The starting design is a 93-residue minibinder set against a dienelactone hydrolase family protein from Flavobacterium, whose sequence here may be a single domain.

Target sequence: MKNSALLLFATLLFSNGINAQLKAVKYKDGSQALNGLFVKSLKKSTQNPGILLIPAWLGIDKASKDIAENLSKLGYNVFIADIYGEGNYPANTAEAGKQSGYYKSNYEIYQKRINAALQELIKSGANADNIVAIGYC

Starting design: MEEKEFKTFKELIEFLAEIYEKDPNAEVTAKIEKEDDIFYIDLKIKSNGEEKEYKITIKKDPQLDIIADLVKDSPEVKLKVLPNGLLLVEIDQ

Folding the sequences together gives this model.
């Protein structure tokens, strides 16, 4: 019992030493302040592949953070885009529906938000020729 | 089933970009499989009231490596190409 618990604790400490760390990134689209997250690849590569992660309609949440950390372990530089920005985060599903509908109706603004996040991913070291964006429905 | 030959994934992306330019409401779904460095892509394109299917084979592509990792447990994904040429992969939950 005691020895098994100690072994498990030591194993977790070694595993945690390699875990990905999300870094807050403040950026802008015009006057709109945006709060993204970046995690560097845990694997060395000269190709520096990148993934632009577009959150689901509820915005940046635990699921998107977990996905980004797992992708970093697979060898990707990951940027989680902030589509909504400061002052516009939904507090519930009704507000999320309104926000999601706004960007569906104003696709040019949505594209500008994606491009702003894309530039931050490139600045953070991803190779512009090796980037894919992903979204979850 | 239609077969269309692309030498690179960039050529496929350019083809899709032209489809979305002509029909912004197009729907593109794909099954992507990787064997060694070869990618087999089955495309279904719904555009202007028609549905066409394409089988595509592409060797070695770094963006397809990313997509293959993302879709291991997903049989189909939606593909969109944004005006800046960025490929957006939408994964159903």
């Amino acid at each position: 019992m005691k020895n098994s618990a100690l072994l498990l604790f030591a194993t977790l400490l070694f595993s945690n030493g390699i875990n990905a760390q999300l870094k807050a990134v403040k950026y802008k689209d015009g006057s709109q302040a945006l709060n993204g997250l970046f995690v560097k690849s845990l694997k060395k590569s000269t190709q520096n592949p990148g993934i632009l992660l577009i959150p689901a309609w509820l915005g940046i949440d635990k699921a998107s953070k977990d996905i980004a950390e797992n992708l970093s372990k697979l060898g990707y530089n990951v940027f989680i885009a902030d589509i909504y920005g400061e002052g516009n985060y939904p507090a519930n599903t009704a507000e999320a529906g309104k926000q999601s509908g706004y960007y569906k109706s104003n696709y040019e603004i949505y594209q500008k938000r994606i491009n702003a996040a894309l530039q931050e991913l490139i600045k953070s070291g991803a190779n512009a020729d090796n980037i894919v964006a992903i979204g979850y429905c | 089933m239609e077969e269309k030959e692309f030498k690179t994934f960039k050529e496929l992306i350019e083809f899709l970009a032209e489809i979305y330019e002509k029909d912004p409401n197009a729907e593109v779904t794909a099954k992507i499989e990787k064997e060694d460095d070869i990618f087999y892509i089955d495309l279904k394109i719904k555009s202007n009231g028609e549905e066409k299917e394409y089988k595509i084979t592409i060797k070695k592509d770094p963006q397809l490596d990313i997509i293959a990792d993302l879709v291991k447990d997903s049989p189909e994904v939606k593909l969109k190409v944004l005006p800046n040429g960025l490929l957006l992969v939408e994964i159903d939950q």

All structures and outcomes described here come from computation, and none has been measured.

The binder's strand 5 pairs with a target strand, with Leu87, Val89 and Ile91 making backbone hydrogen bonds to target Ala133, Gly135 and Cys137. Binder helix 2 lays Ile66, Ile67 and Leu70 over a hydrophobic patch of target Ile51, Leu71, Tyr76, Val132 and Ile134, while its Gln63 and Asp69 hydrogen-bond to the backbone of target Ile131 and to target Tyr76. Elsewhere, binder Leu82 and Pro83 meet a target helix at Ile114 and Gln111.

## Design 1

What does Leu87→Met do in the binder's strand 5?

It is predicted to be tolerated, and the starting design remains the running best. Either residue hydrogen-bonds to target Ala133 through its backbone, which may explain why the side chain matters little. Binder Leu86 gains contact with target Ile131 and Val132, while binder Asp69 stops packing against target Tyr76.

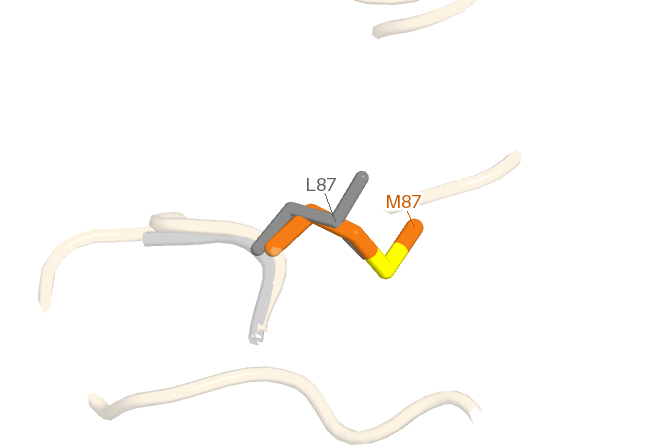
Leu87→Met, with the old side chain gray and the new one orange; target residues, blue in the close-ups, are too distant to appear here. Throughout, dashed lines are the polar contacts of just the one model drawn; some don't hold up in repeat predictions, and the text doesn't count them.

## Design 2

How does Pro62→Val, in binder helix 2, compare?

This design is expected to be a stronger binder and becomes the running best. Proline rested against target Asn130, and valine reaches both Asn130 and Gln47. Binder Ile91 also picks up target Ile134. The branched side chain may cover these target loop residues better, and removing proline's ring may give the backbone more freedom to settle.

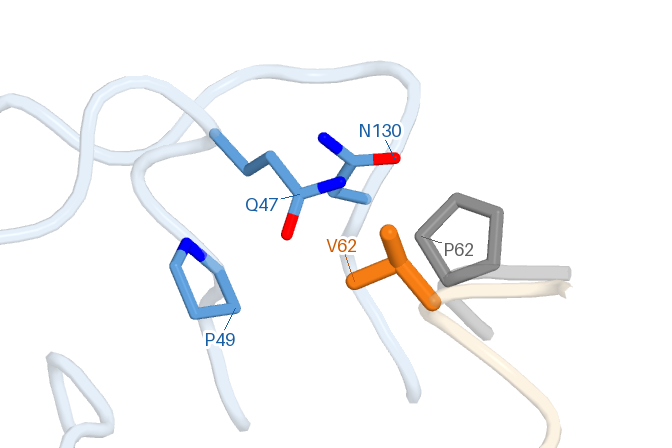
Pro62→Val with target Gln47, Pro49 and Asn130.

## Design 3

With Val62 in place, what follows from Ser47→Ala, Leu70→Val and Pro83→Glu?

Together they are predicted to be advantageous, and all three join the running best. Binder position 47, in strand 2, makes no lasting target contact either way. In helix 2, the smaller Val70 keeps leucine's partners, target Leu71 and Ile134. In the loop, Glu83 still lies against target Gln111 and adds a backbone hydrogen bond to it, though it brings a negative charge near target Glu108. Binder Leu82 now reaches Gln111 too. No single swap can be credited.

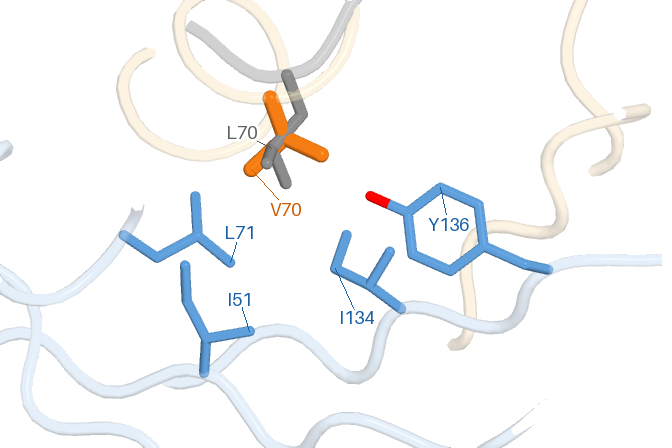
Leu70→Val with target Ile51, Leu71, Ile134 and Tyr136.

## Design 4

What happens when binder strand 5 takes Leu88→Phe, Val89→Leu and Ile91→Phe?

The result is expected to be a much weaker binder, so design 3 stays the running best. Phe88 adds target Ile54 and Gly135 to its contacts, and Phe91 adds target Ile134. Leu89 keeps its backbone bonds but loses valine's packing against target Val132 and Ile134. Binder Leu82 and Leu87 also lose target Tyr107 and Val132, respectively. The added bulk may crowd the paired strands, and valine and isoleucine, branched close to the backbone, generally suit strands well.

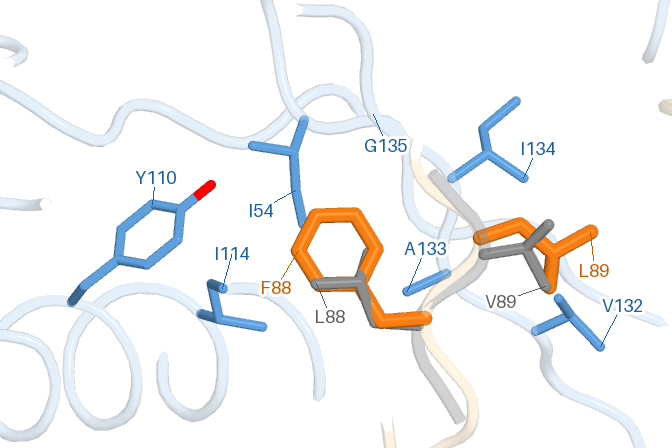
Leu88→Phe and Val89→Leu with target Ile54, Val132, Ala133, Ile134 and Gly135.

## Design 5

What about Asp92→Phe, at the end of binder strand 5?

The swap is predicted to be tolerated but is not kept. Both residues only graze target Cys137, so the aromatic ring apparently finds little to cover.

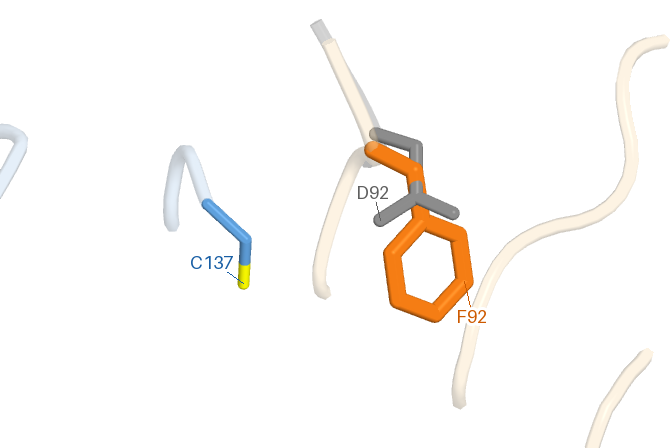
Asp92→Phe with target Cys137.

## Design 6

How does the binder fare with Gln63→Met, Leu82→Lys and Gln93→Glu?

The combination is predicted to be severely damaging and is dropped. In helix 2, Met63 lies against target Asn130, Ile131 and Val132 but lacks glutamine's hydrogen bond to the Ile131 backbone. In strand 4, Lys82 hardly reaches target Tyr107, Gln111 and Ile114, where leucine packed. Terminal Glu93 loses the packing on target Tyr136 and the backbone bond to Cys137, and binder Glu83 loses its bond to target Gln111. With three regions loosened, the cause is uncertain, though a charged lysine seems ill suited to a partly hydrophobic site.

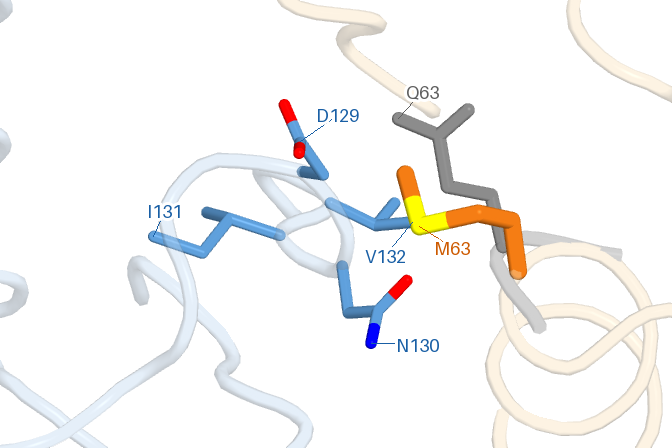
Gln63→Met with target Asp129, Asn130, Ile131 and Val132.

## Design 7

What is the effect of Ile66→Leu, Glu83→Phe and Leu86→Asn?

A weaker binder is expected, and the running best stands. In helix 2, Leu66 retains target Ile51, Tyr76 and Val132 and adds a backbone hydrogen bond to Tyr76. Phe83 removes the like-charge pairing and spreads over target Tyr107, Glu108 and Gln111, although binder Leu82 loses Tyr107. In strand 5, polar Asn86 gives up leucine's packing against target Leu118 and Ala133. That lost hydrophobic cover is a plausible cause, but it is not tested alone.

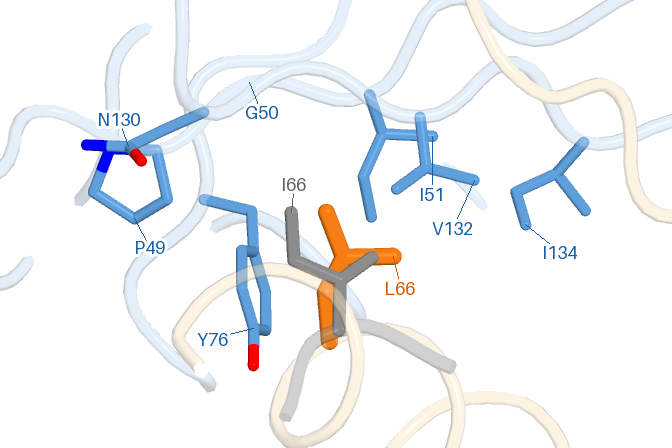
Ile66→Leu with target Ile51, Tyr76, Val132 and their neighbors.

## Design 8

What does Glu83→Met do by itself in the binder's loop?

It is predicted to be tolerated, leaving the running best unchanged. Methionine keeps both the packing and the backbone bond with target Gln111. It also removes the negative charge near target Glu108 without a clear gain, suggesting that this repulsion costs little.

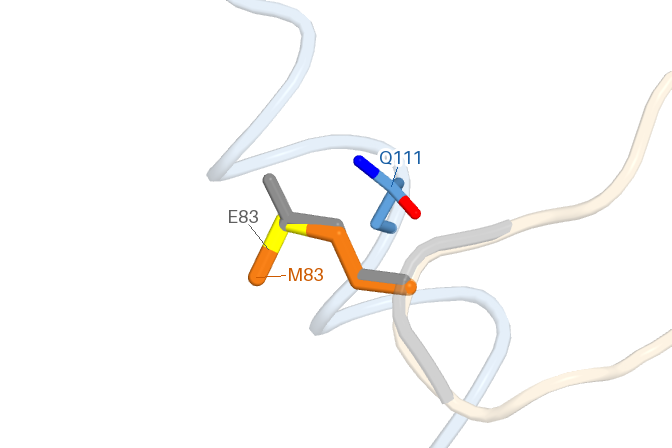
Glu83→Met with target Gln111.

## Design 9

How does Gln93→Lys play out at the binder's C-terminus?

This swap is predicted to be tolerated and is not carried forward. Glutamine packed against target Tyr136 and made a backbone bond to Cys137, whereas lysine only brushes Cys137. These end contacts seem dispensable, which hints that design 6 suffered more from its changes at binder positions 63 or 82.

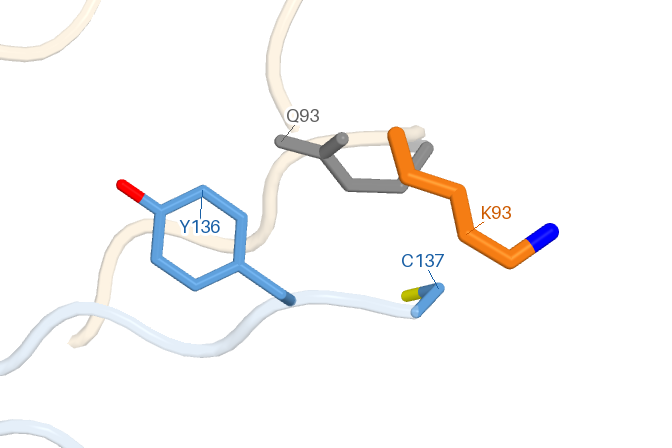
Gln93→Lys with target Tyr136 and Cys137.

## Design 10

What if the binder's loop takes Glu83→Ser?

The design is expected to bind about as well as the running best, which stays. Serine trades glutamate's packing on target Gln111 for a further hydrogen bond to it, and sheds the charge. The backbone bond persists with glutamate, methionine and serine alike, so side-chain size seems to matter little here.

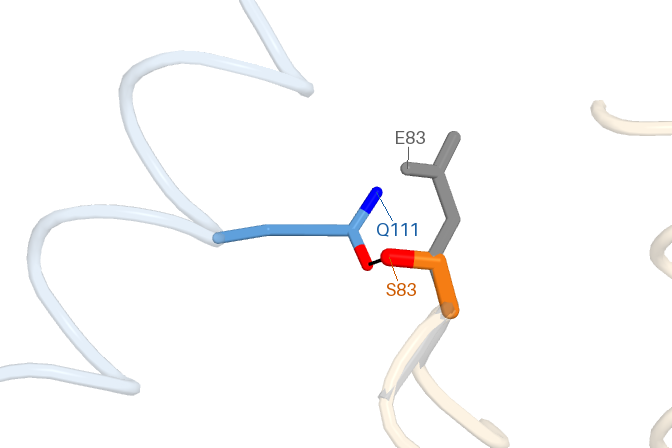
Glu83→Ser with target Gln111.

## Design 11

What comes of Lys80→Arg in binder strand 4?

Arginine is predicted to be tolerated but is not adopted. Lysine scarcely met target Tyr107, while arginine packs against it and forms a hydrogen bond. Binder Leu88 meanwhile loses target Ile134. The new contacts bring no net benefit, perhaps because they lie at the interface's edge.

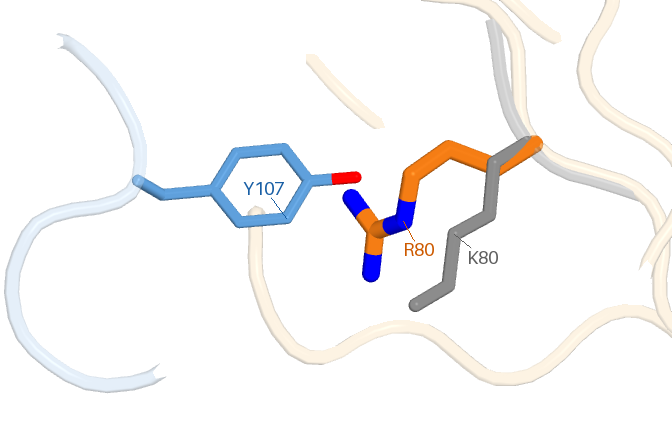
Lys80→Arg with target Tyr107.

## Design 12

And Lys80→Thr at the same binder position?

No real change in binding is expected, and Lys80 stays. Threonine, like lysine, only skims target Tyr107, and binder Leu88 again loses target Ile134. Since long, charged residues and a short, neutral one perform alike, this position probably contributes little.

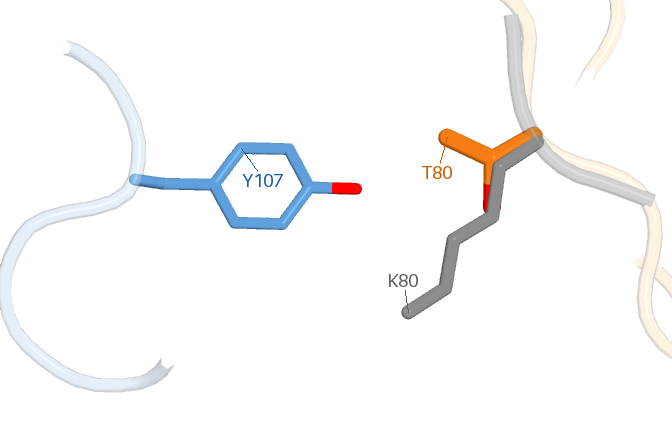
Lys80→Thr with target Tyr107.

## Design 13

Where do Ile67→Thr, Val70→Met and Glu83→Leu lead?

They are predicted to be highly damaging and are discarded. In helix 2, Thr67 has only slight contact with target Val132, as isoleucine did, and Met70 keeps target Leu71 and Ile134. Leu83 lies against target Gln111 without the backbone bond. The binder shifts on the target, with Leu82 losing target Tyr107 and Gln111, and Leu86 losing target Leu118. The longer methionine or more polar threonine might reseat the helix, but the contacts do not identify the cause.

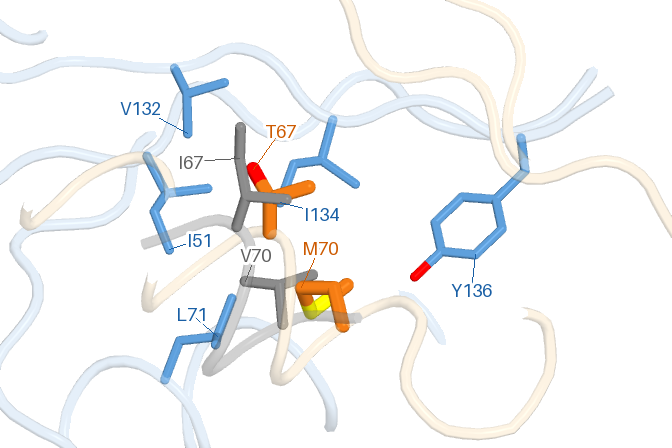
Val70→Met and Ile67→Thr with target Ile51, Leu71, Val132, Ile134 and Tyr136.

## Design 14

Does Asp65→Ser, in binder helix 2, change anything?

It is predicted to be tolerated, and the running best holds. Neither residue has more than glancing contact with target Tyr76, so the charge here appears unimportant.

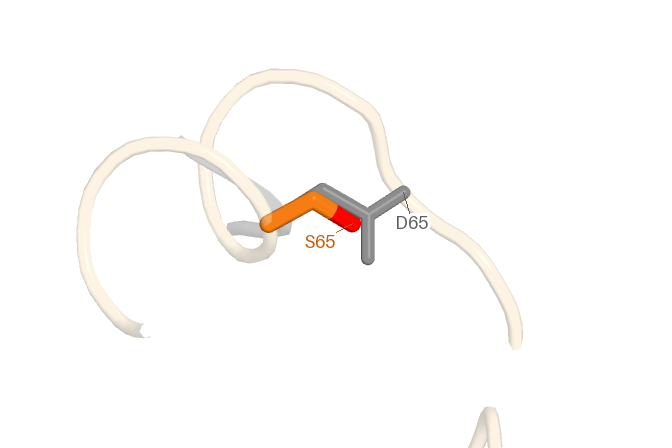
Asp65→Ser, with no target residue near enough to be drawn.

## Design 15

How do Asp42→Tyr, Glu83→Pro and Asn84→Gly work together?

The trio is predicted to be tolerated but is not retained. Binder position 42, in strand 2, has no consistent target contact before or after. In the loop, Pro83 touches target Gln111 without the backbone bond, and Gly84 gives up asparagine's hydrogen bond to target Asn115. Binder Leu82 loses target Tyr107 and Gln111, while binder Gln63, Ile67 and Leu86 gain contacts around target Asn130 to Val132. Those gains may compensate, but neither loop bond looks essential.

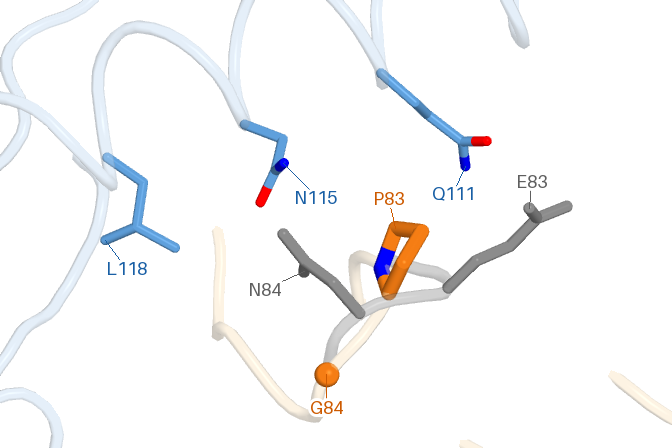
Glu83→Pro and Asn84→Gly with target Gln111, Asn115 and Leu118.

## Design 16

What results from Asp65→Gln, Ile66→Leu and Asp92→Arg?

Binding is expected to be about the same, so none is kept. Binder Gln65 and Arg92 stay on the fringes of target Tyr76 and Cys137, respectively. Leu66 again covers target Ile51, Tyr76 and Val132, with a backbone bond to Tyr76. Leucine thus seems an acceptable substitute, pointing to the other swaps as the likelier trouble in design 7.

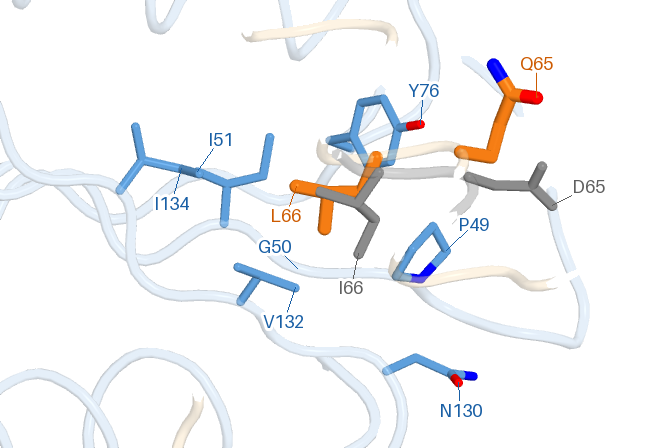
Ile66→Leu and Asp65→Gln with target Ile51, Tyr76, Val132 and their neighbors.

## Design 17

What do Ile66→Gln, Leu86→Ile and Glu90→Thr produce?

This design is expected to be a weaker binder and is set aside. Gln66 keeps isoleucine's partners and adds hydrogen bonds to the backbone of target Gly50 and Asn130. In strand 5, Ile86 holds target Leu118 but loses Ala133, while Thr90 packs against target Cys137, which glutamate only grazed. Placing an amide on the hydrophobic patch may cost more than its bonds return, though the poorer fit at binder position 86 could also be responsible.

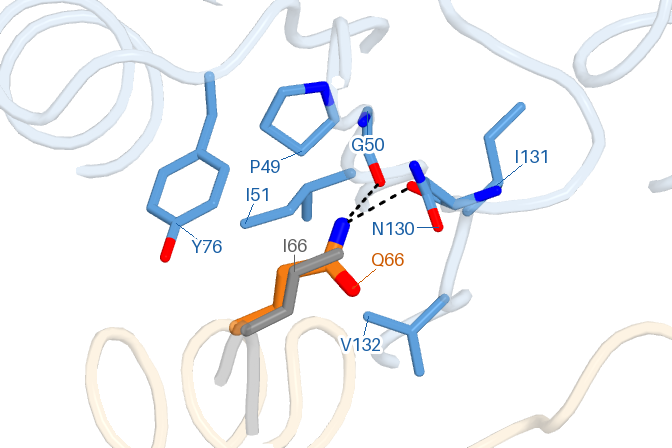
Ile66→Gln with target Gly50, Ile51, Tyr76, Asn130 and Val132.

## The overall best

Design 3 is the best overall, carrying Ser47→Ala, Pro62→Val, Leu70→Val and Pro83→Glu. It is expected to be a much stronger binder than the starting design, and its interface is predicted with confidence.

Final sequence: MEEKEFKTFKELIEFLAEIYEKDPNAEVTAKIEKEDDIFYIDLKIKANGEEKEYKITIKKDVQLDIIADVVKDSPEVKLKVLENGLLLVEIDQ

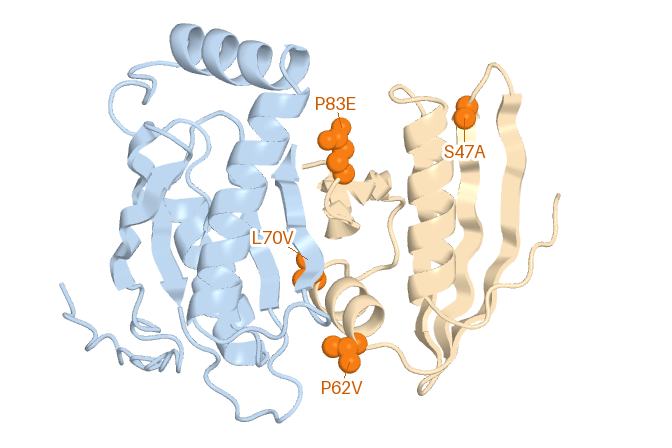
The final complex, with the target pale blue, the binder pale orange and the side chains that differ from the start as orange spheres.

## What this target wants

The predictions favor a binder strand paired with target Ala133 to Cys137 through the backbone of binder residues 87, 89 and 91. They favor moderate aliphatic side chains there, such as Leu88, Val89 and Ile91, and disfavor enlarging all three together.

On the binder helix, they favor valine over proline at 62, the only improvement traced to one swap. The best design also has isoleucine at 66, where leucine appears acceptable, and valine at 70 to cover the target's hydrophobic patch, with Gln63 and Asp69 supplying hydrogen bonds. Leucines at binder positions 82 and 86 are favored against target Ile114 and Leu118.

Binder positions 65, 80, 83, 92 and 93 accept varied side chains with little predicted gain. Changes to be wary of are polar or charged residues at binder positions 66, 82 and 86, loss of the Gln63 hydrogen bond, and Met70 alongside Thr67, although each appears only among other swaps. Throughout, the predictions favor preserving the snug hydrophobic fit over collecting extra contacts.